User: The target is a thioredoxin from Pedobacter, and the binder is an 87-residue minibinder.

Target sequence: MLNTAAREKLFESPEMKAQYAIEYPGYAPDPEAVEKLKSLLQHIKVMIVLGTWCGDCRRQVPRLYKILDQAGFLAEQITLIFVDESKKAANGLTDHLNIDKVPTFIFTENEQEIGRITESPLVTLESDIIEILTK

Starting binder: MLALFKRAVKRFKRRVKRRLRKGKKINFDPLDDAARKIRAKASPKDQARIQKYHNKVRRKFVKLLRRYNRRRKRRRARKGGGKGKKR

Modelled complex:
């Protein structure tokens, strides 16, 4: 778990903490989508690459956590990585991931990336995730 | 309170049309924010009705947008990508 952070590290940023308090309780993922995700996510790992300095991250990351929590996703399935404004993490952890925008959510099955969401979803987070997991 | 949310849905539909003309991603925040604000003022019974309608409307837009994106991808593939500019 090199250069990864616990979920609580989000709240060291006052701006993230404030936005999280709005977004997490306020976001209502589609219940039908959440039901599908409960089984689809069983063998999936998610890497969350973010910077708390970015407004898109402050909106989207809490929403993703809401979806993952409702789908029963476990903390060990999540890798949380903070990057600076140059989109670089300490120790070059994200150098091979081609991160050019934040947030970036990378979905992996059997150590292989099967899809990602960059900056914001094409449609909604939960429908984009289902699309990735069922292609 | 449901009537208020239905008006917000009509405004959101116009926003979706405008953004699709510009080739931009659809942001559901205006719809979701309206639902949250209206639910906060409603009785528990009305909160449930608004949430159910919100889910229905959202699901309908998701289906529409997935269909739109598939058609757009097919058109770009047939044209060979020569007109990659968005209107």
């Amino acid at each position: 778990m090199l250069n990864t952070a616990a979920r609580e590290k989000l709240f060291e940023s006052p701006e993230m903490k404030a936005q999280y308090a709005i977004e997490y309780p306020g976001y209502a993922p589609d219940p039908e989508a959440v039901e599908k995700l409960k089984s689809l996510l069983q063998h999936i790992k998610v890497m969350i690459v973010l910077g708390t300095w970015c407004g898109d991250c402050r909106r989207q990351v809490p929403r993703l956590y809401k979806i993952l929590d409702q789908a029963g996703f476990l903390a060990e399935q999540i890798t949380l990585i903070f990057v600076d404004e140059s989109k670089k993490a300490a120790n070059g952890l994200t150098d091979h991931l081609n991160i050019d925008k934040v947030p970036t959510f990378i979905f992996t099955e059997n150590e292989q990336e099967i899809g990602r969401i960059t900056e914001s979803p094409l449609v909604t987070l939960e429908s984009d995730i289902i699309e990735i997991l069922t292609k | 309170m449901l009537a208020l949310f239905k008006r917000a849905v009509k405004r959101f539909k116009r926003r979706v049309k405008r953004r699709l003309r510009k080739g931009k991603k659809i942001n559901f925040d205006p719809l979701d924010d309206a639902a949250r604000k209206i639910r906060a003022k409603a009785s528990p019974k009305d909160q449930a009705r608004i949430q159910k309608y919100h889910n229905k409307v959202r699901r309908k837009f998701v289906k529409l947008l997935r269909r739109y994106n598939r058609r757009r991808k097919r058109r770009r593939a047939r044209k060979g990508g020569g007109k990659g500019k968005k209107r």

Where do they meet?

Expert: The site has an exposed hydrophobic loop around target L122 and V123, with acidic residues (D30, E32, E126, D128) and basic ones (R59, R63) nearby. The binder faces it with helices 2 and 3 and the loop before helix 2. All structures and binding outcomes here are computed estimates, not measurements. Each variant is compared with the parent sequence, the best design so far, and its mutations carry forward only if it ranks higher.

User: Is R58T in the binder likely to reinforce the interaction?

Expert: No, it is predicted to undermine it. From helix 3, R58 hydrogen-bonds to target Y27, rests against T124 and forms a salt bridge with E126. Short, uncharged threonine only grazes target T124, suggesting that reach and charge matter here.

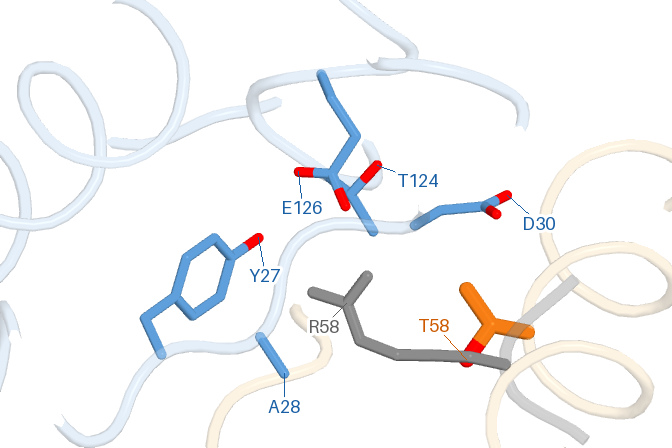
Binder R58T, with the old side chain gray, the new one orange, and target residues including Y27, T124 and E126 blue. Only one of the repeated predictions is pictured each time, with dashes for its possible hydrogen bonds; the text counts only contacts that most of the models share.

User: What's the effect of F28I, R58Y and L65G on binding?

Expert: Strongly negative, by prediction. In the parent sequence, F28 on helix 2 covers target V123 and T124, while L65 on helix 3 also meets target V123. The variant cannot be placed reliably. Less hydrophobic cover and the missing arginine charge could both contribute.

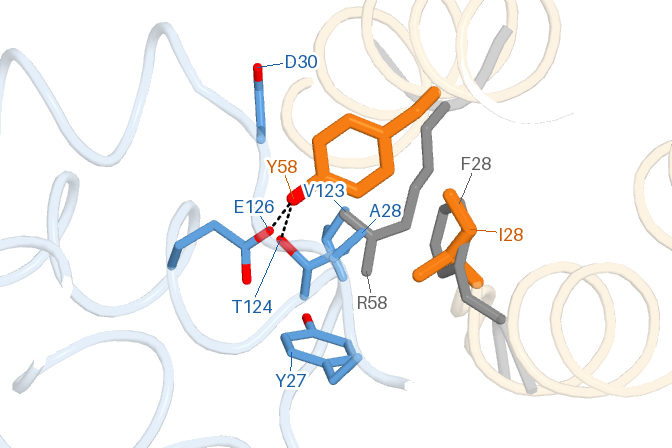
Binder R58Y and F28I near target Y27, V123, T124 and E126.

User: After L65W, does the binder attach better?

Expert: No, it is expected to attach less well. Tryptophan may be too bulky for leucine's place beside target V123, though the modelled arrangement is too uncertain to show that.

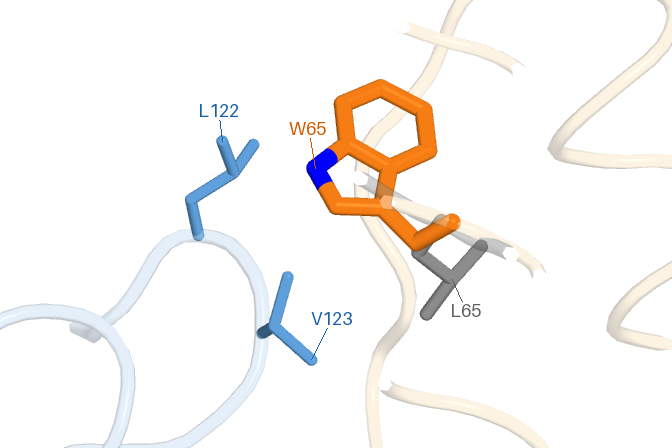
Binder L65W beside target L122 and V123.

User: Should K25M with F28K and D29N be considered a gain-of-binding variant?

Expert: No, it loses much of its predicted binding. Binder K25, in the loop, hydrogen-bonds to the target's S120 backbone and leans on L122. Binder D29, on helix 2, pairs with target R59 and R63. No dependable pose emerges, plausibly because both charges disappear while a lysine replaces the ring covering target V123.

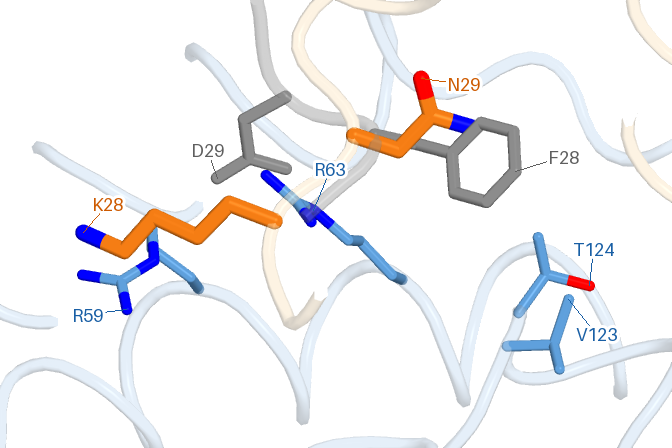
Binder D29N and F28K, laid onto the parent's pose, with target R59, R63, V123 and T124.

User: Is L65F likely to reinforce the interaction?

Expert: No, the prediction is a weaker one. Phenylalanine reaches target L122 as well as V123, binder I26 gains a backbone hydrogen bond with target L122, and binder V62 meets target S127. However, binder R66 loses its packing against target V123, S127 and D128, which may outweigh those gains.

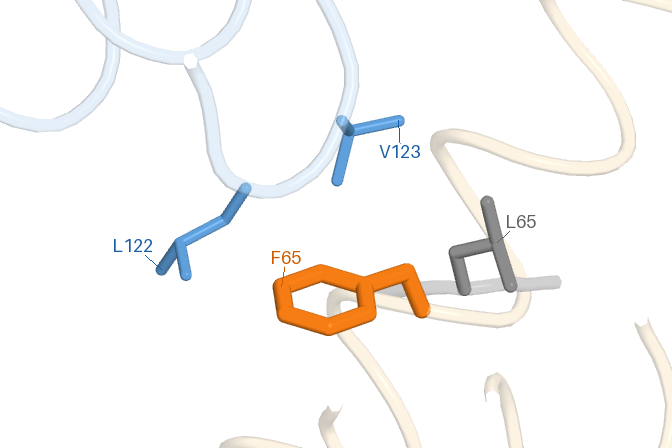
Binder L65F with target L122 and V123.

User: What's the effect of R58V?

Expert: Negative, as computed. Like threonine, valine only brushes target T124 and gives up the bonds to Y27 and E126. A short side chain seems inadequate whether polar or hydrophobic.

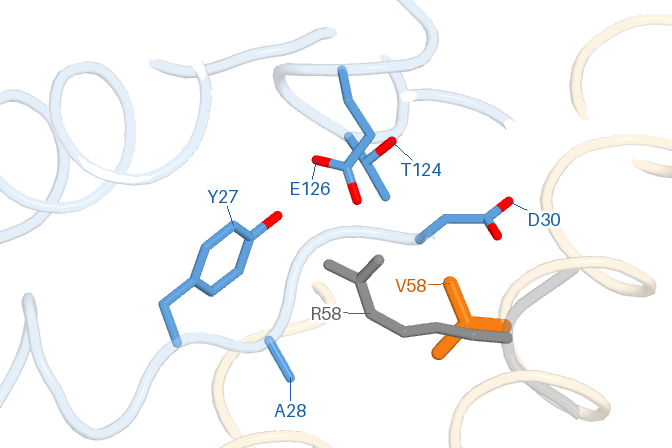
Binder R58V with target Y27, T124 and E126.

User: With F28R, D29E and L65K, does the binder attach better?

Expert: No, it is predicted to attach far less well, and its position is unresolved. Two hydrophobic neighbours of target V123 become charged, which would make them costly to bury. Glutamate keeps the charge facing target R59 and R63 but adds length; its own effect cannot be separated.

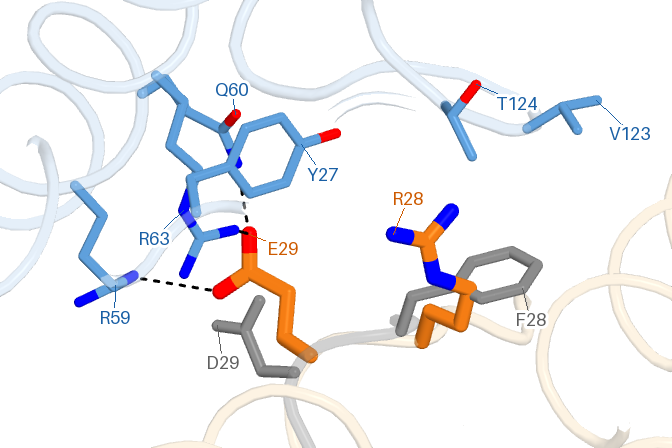
Binder D29E and F28R near target R59, R63, V123 and T124.

User: Is Q51E a gain-of-binding variant?

Expert: No, predicted binding is about unchanged, so it isn't kept. Q51 on helix 3 skims target A28, and glutamate has no lasting contact, so there seems little to lose.

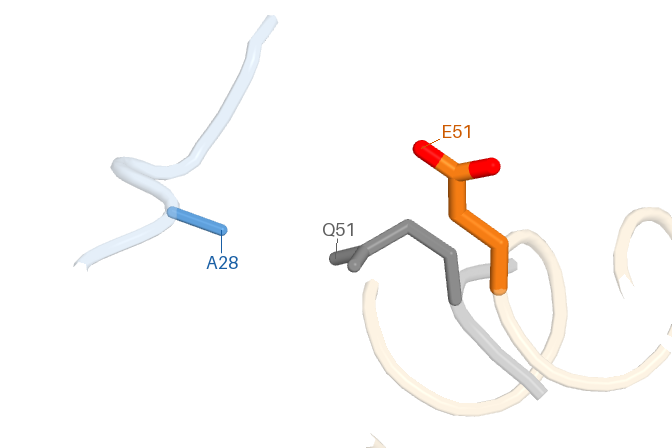
Binder Q51E beside target A28.

User: Are K25W, R36Y and N55E likely to reinforce the interaction?

Expert: No, they are expected to undermine it. Tryptophan stays against target L122 and hydrogen-bonds to its backbone instead of S120's. On helix 2, tyrosine adds target Y27 to arginine's contact with G26. Position 55, on helix 3, trades a faint contact with target P31 for one with A28. Binder N27 and F28 gain hydrogen bonds to the target loop, but binder R59 and R66 lose packing against target E32, S127 and D128, possibly the greater cost.

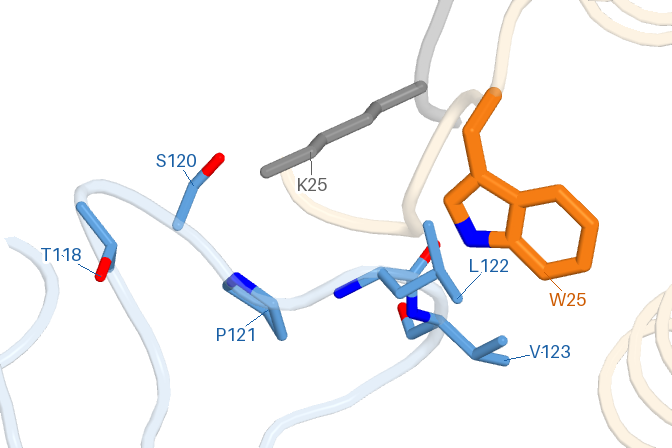
Binder K25W with target S120, P121, L122 and V123.

User: What's the effect of R58Y, L65D and N69Q?

Expert: Strongly negative in the prediction, with no trustworthy pose. Tyrosine cannot keep the salt bridge to target E126, aspartate brings charge to a position facing V123, and glutamine lengthens a helix 3 side chain that meets target L122. Any of these might contribute.

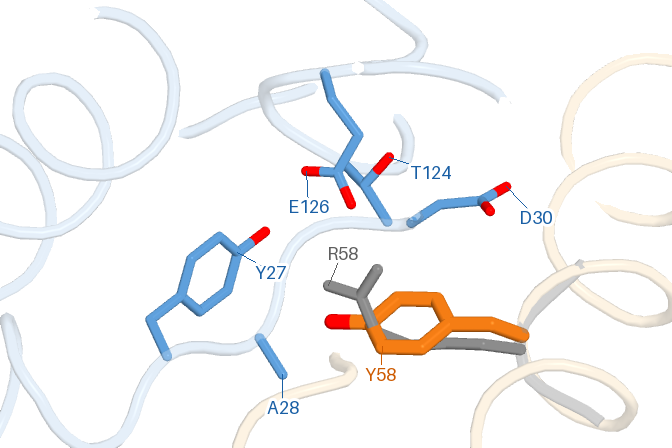
Binder R58Y, laid onto the parent's pose, with target Y27, T124 and E126.

User: Does the binder attach better after R58D?

Expert: No, its modelled attachment is far weaker, with no clear placement. Aspartate puts a negative charge where arginine pairs with target E126. Repulsion would explain why it fares worse than threonine or valine.

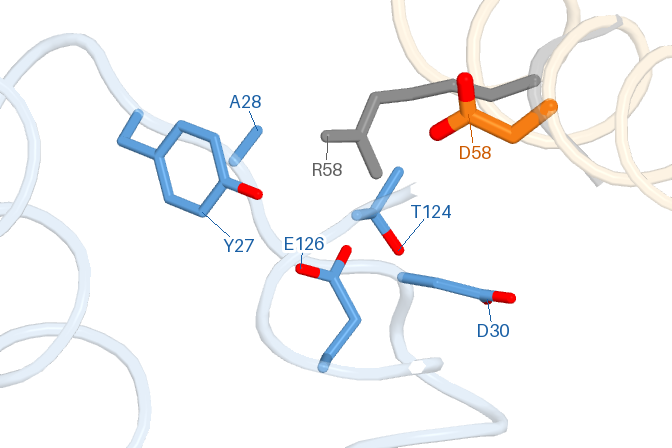
Binder R58D, laid onto the parent's pose, near target Y27, D30 and E126.

User: Should I26F count as a gain-of-binding variant?

Expert: No, it is computed to be about neutral and isn't kept. Either side chain at this loop position only grazes target L122. Binder N27 and F28 gain hydrogen bonds to the target backbone at P121 and V123, while binder K25 and R58 lose theirs to target S120 and Y27. These changes may cancel.

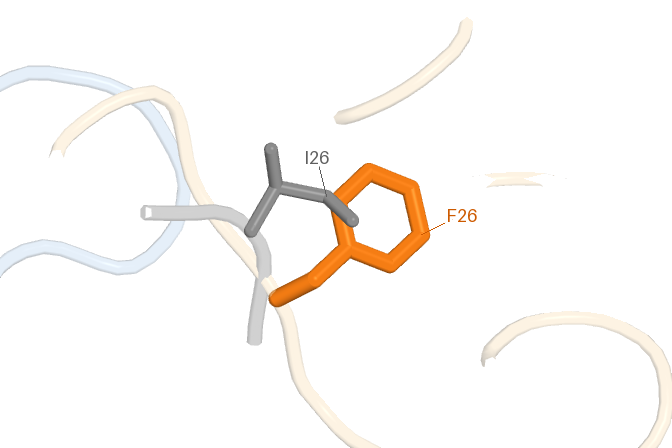
Binder I26F, with no target residue near enough to draw.

User: Are K25I, R58V and R66G likely to reinforce the interaction?

Expert: No, they are predicted to undermine it severely, leaving the pose uncertain. R66 on helix 3 lies against target V123, hydrogen-bonds to S127 and pairs with D128. Glycine removes that side chain and may loosen the helix, while the other mutations remove the groups that bond to target S120, Y27 and E126.

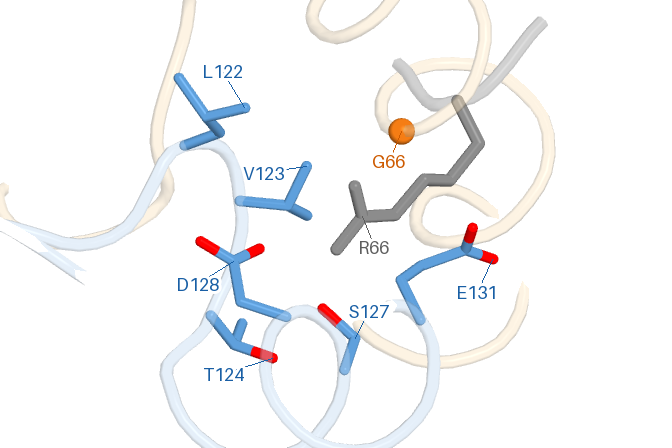
Binder R66G with target V123, S127, D128 and E131.

User: What's the effect of K25N alone?

Expert: Strongly negative, as modelled. Asparagine may be too short to reproduce lysine's contacts with target S120 and L122, or may favor another loop shape. Without a reliable pose, the cause stays open.

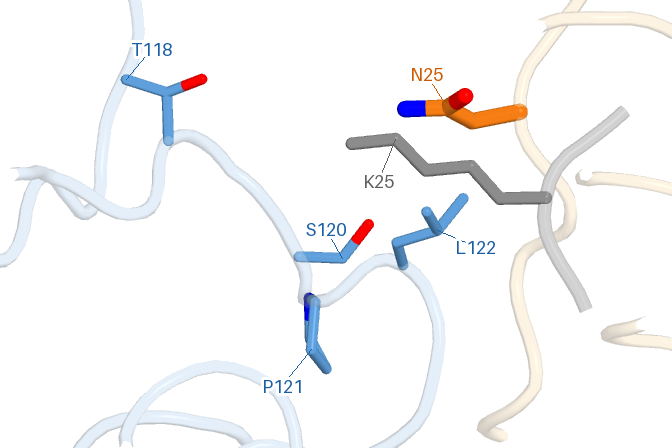
Binder K25N near target S120, P121 and L122.

User: With D29E, D32M and R58K, does the binder attach better?

Expert: No, it is expected to attach less well, and its new contacts are uncertain. Positions 29 and 58 keep their charges, so the geometry of their salt bridges may matter. But replacing D32, which brushes target Y27 from helix 2, could also be responsible.

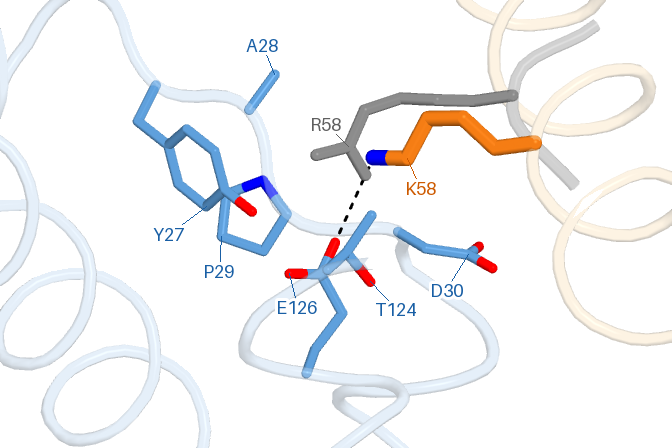
Binder R58K with target Y27, T124 and E126.

User: Is Y68A a gain-of-binding variant?

Expert: Yes, it gains predicted binding and becomes the parent sequence. Neither tyrosine nor alanine at this helix 3 position holds a contact with the target, so the contacts don't explain the gain.

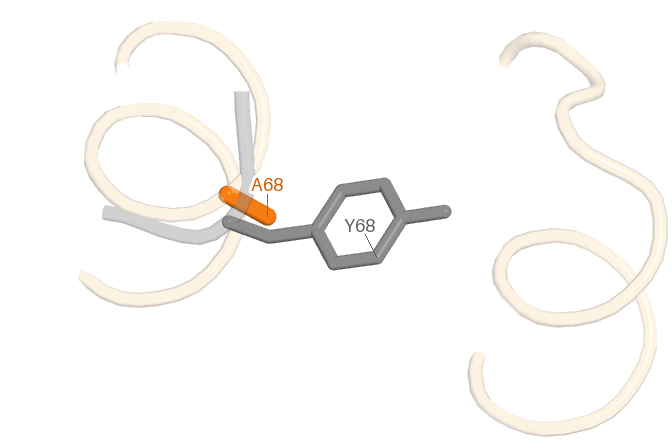
Binder Y68A, with no target residue close enough to show.

User: Are K10R, K25P and V62A likely to reinforce the interaction?

Expert: Yes, the predicted reinforcement is large, and all three join Y68A in the parent sequence. Position 10, on helix 1, has no stable target contact before or after. Proline gives up lysine's contacts with target S120 and L122, and alanine on helix 3 only skims target V123, where valine sits snugly.

The binder shifts. Its N27 now hydrogen-bonds to the target's P121 backbone and meets V123, and its F28 forms a backbone-to-backbone hydrogen bond with target V123. Binder R58 loses its bond to target Y27, and binder N55 and L65 ease off target P31 and V123. Proline may stiffen the loop and alanine may allow the shift, but no mutation is isolated. The same loop bonds appear in earlier variants without a gain, so they are unlikely to be the whole explanation.

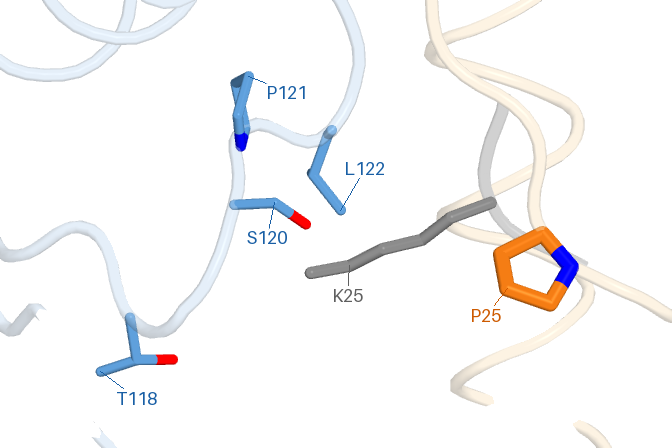
Binder K25P with target S120, P121 and L122.

User: What's the effect of F28V, D32P and R66K?

Expert: Strongly negative by prediction, with no settled placement. Valine offers less surface than phenylalanine to target V123 and T124. Proline may distort helix 2 where D32 now rests on target Y27. Lysine keeps the charge but may not match arginine's spread across target V123, S127, D128 and E131.

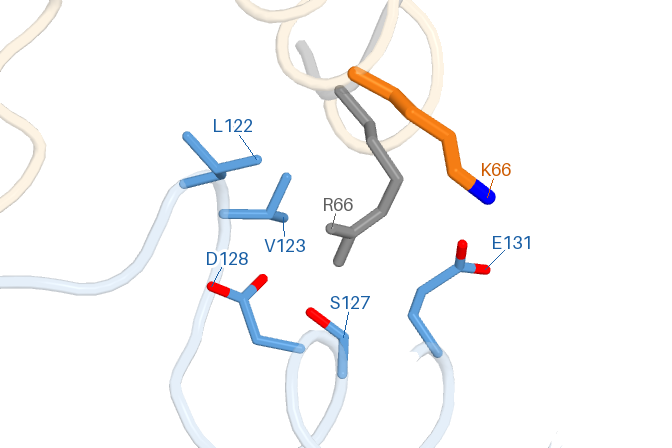
Binder R66K, laid onto the parent's pose, with target V123, S127, D128 and E131.

User: After N27W, R36V and L65I, does the binder attach better?

Expert: No, it is computed to attach far less well. Tryptophan loses asparagine's hydrogen bond to target P121 and its packing against V123. Valine adds target E23 and Y27 to arginine's contacts with I22 and G26, while isoleucine grazes target L122 instead of V123. Binder F28 loses its backbone bond, and binder D29 exchanges target Q60 and R63 for R59. The looser hold on the target loop may outweigh the additions, even a new salt bridge from binder R66 to target E131.

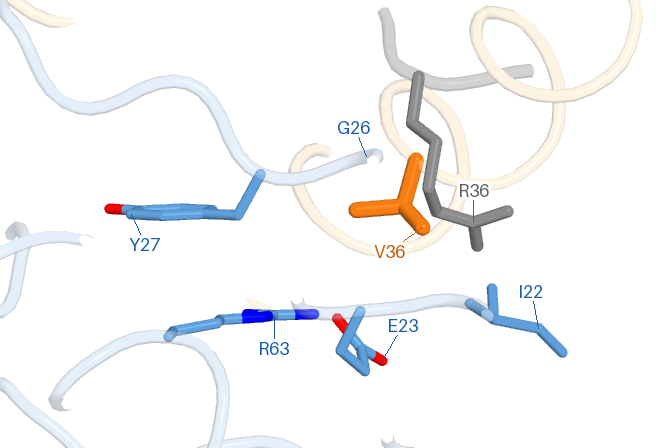
Binder R36V with target I22, E23, G26, Y27 and R63.

User: Which design ranks highest overall?

Expert: The one with K10R, K25P, V62A and Y68A. It ranks far above the start, and its interface is predicted with confidence.

Its sequence: MLALFKRAVRRFKRRVKRRLRKGKPINFDPLDDAARKIRAKASPKDQARIQKYHNKVRRKFAKLLRRANRRRKRRRARKGGGKGKKR

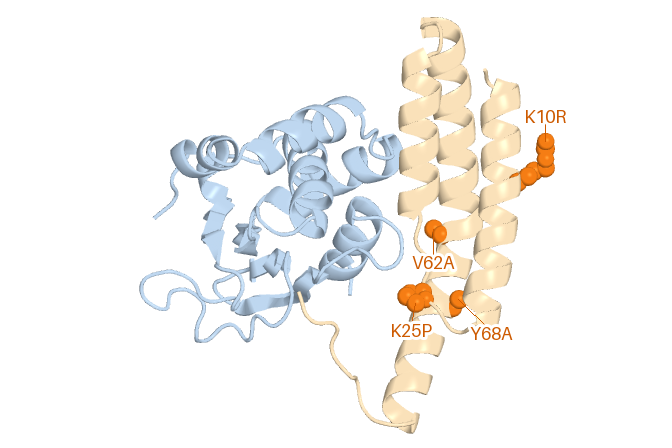
The final complex, with the target pale blue, the binder pale orange and side chains that differ from the start as orange spheres.

User: What does this target want from a binder?

Expert: The predictions favor backbone hydrogen bonds and hydrophobic cover along the target's P121 to T124 loop. The binder supplies these through a small polar N27, an aromatic F28 and the amide of N69.

Around that loop they favor complementary charges. Binder aspartates D29 and D33 face the target's R59 and R63 patch. Long, basic binder side chains reach the target's acids: R58 to E126, R59 to D30 and E32, R66 to D128 and R70 to E131. Among these positions, only R58 is supported by single mutations. Alanine is favored at binder 68, as is the combination of R10, P25 and A62.

In the starting binder, the predictions disfavor short or acidic residues at 58, phenylalanine or tryptophan at 65, and asparagine at 25. Every variant replacing binder N27, F28 or R66 also has much weaker predicted binding, though always alongside other mutations. Extra packing at one position is best avoided when it disturbs the contacts around it.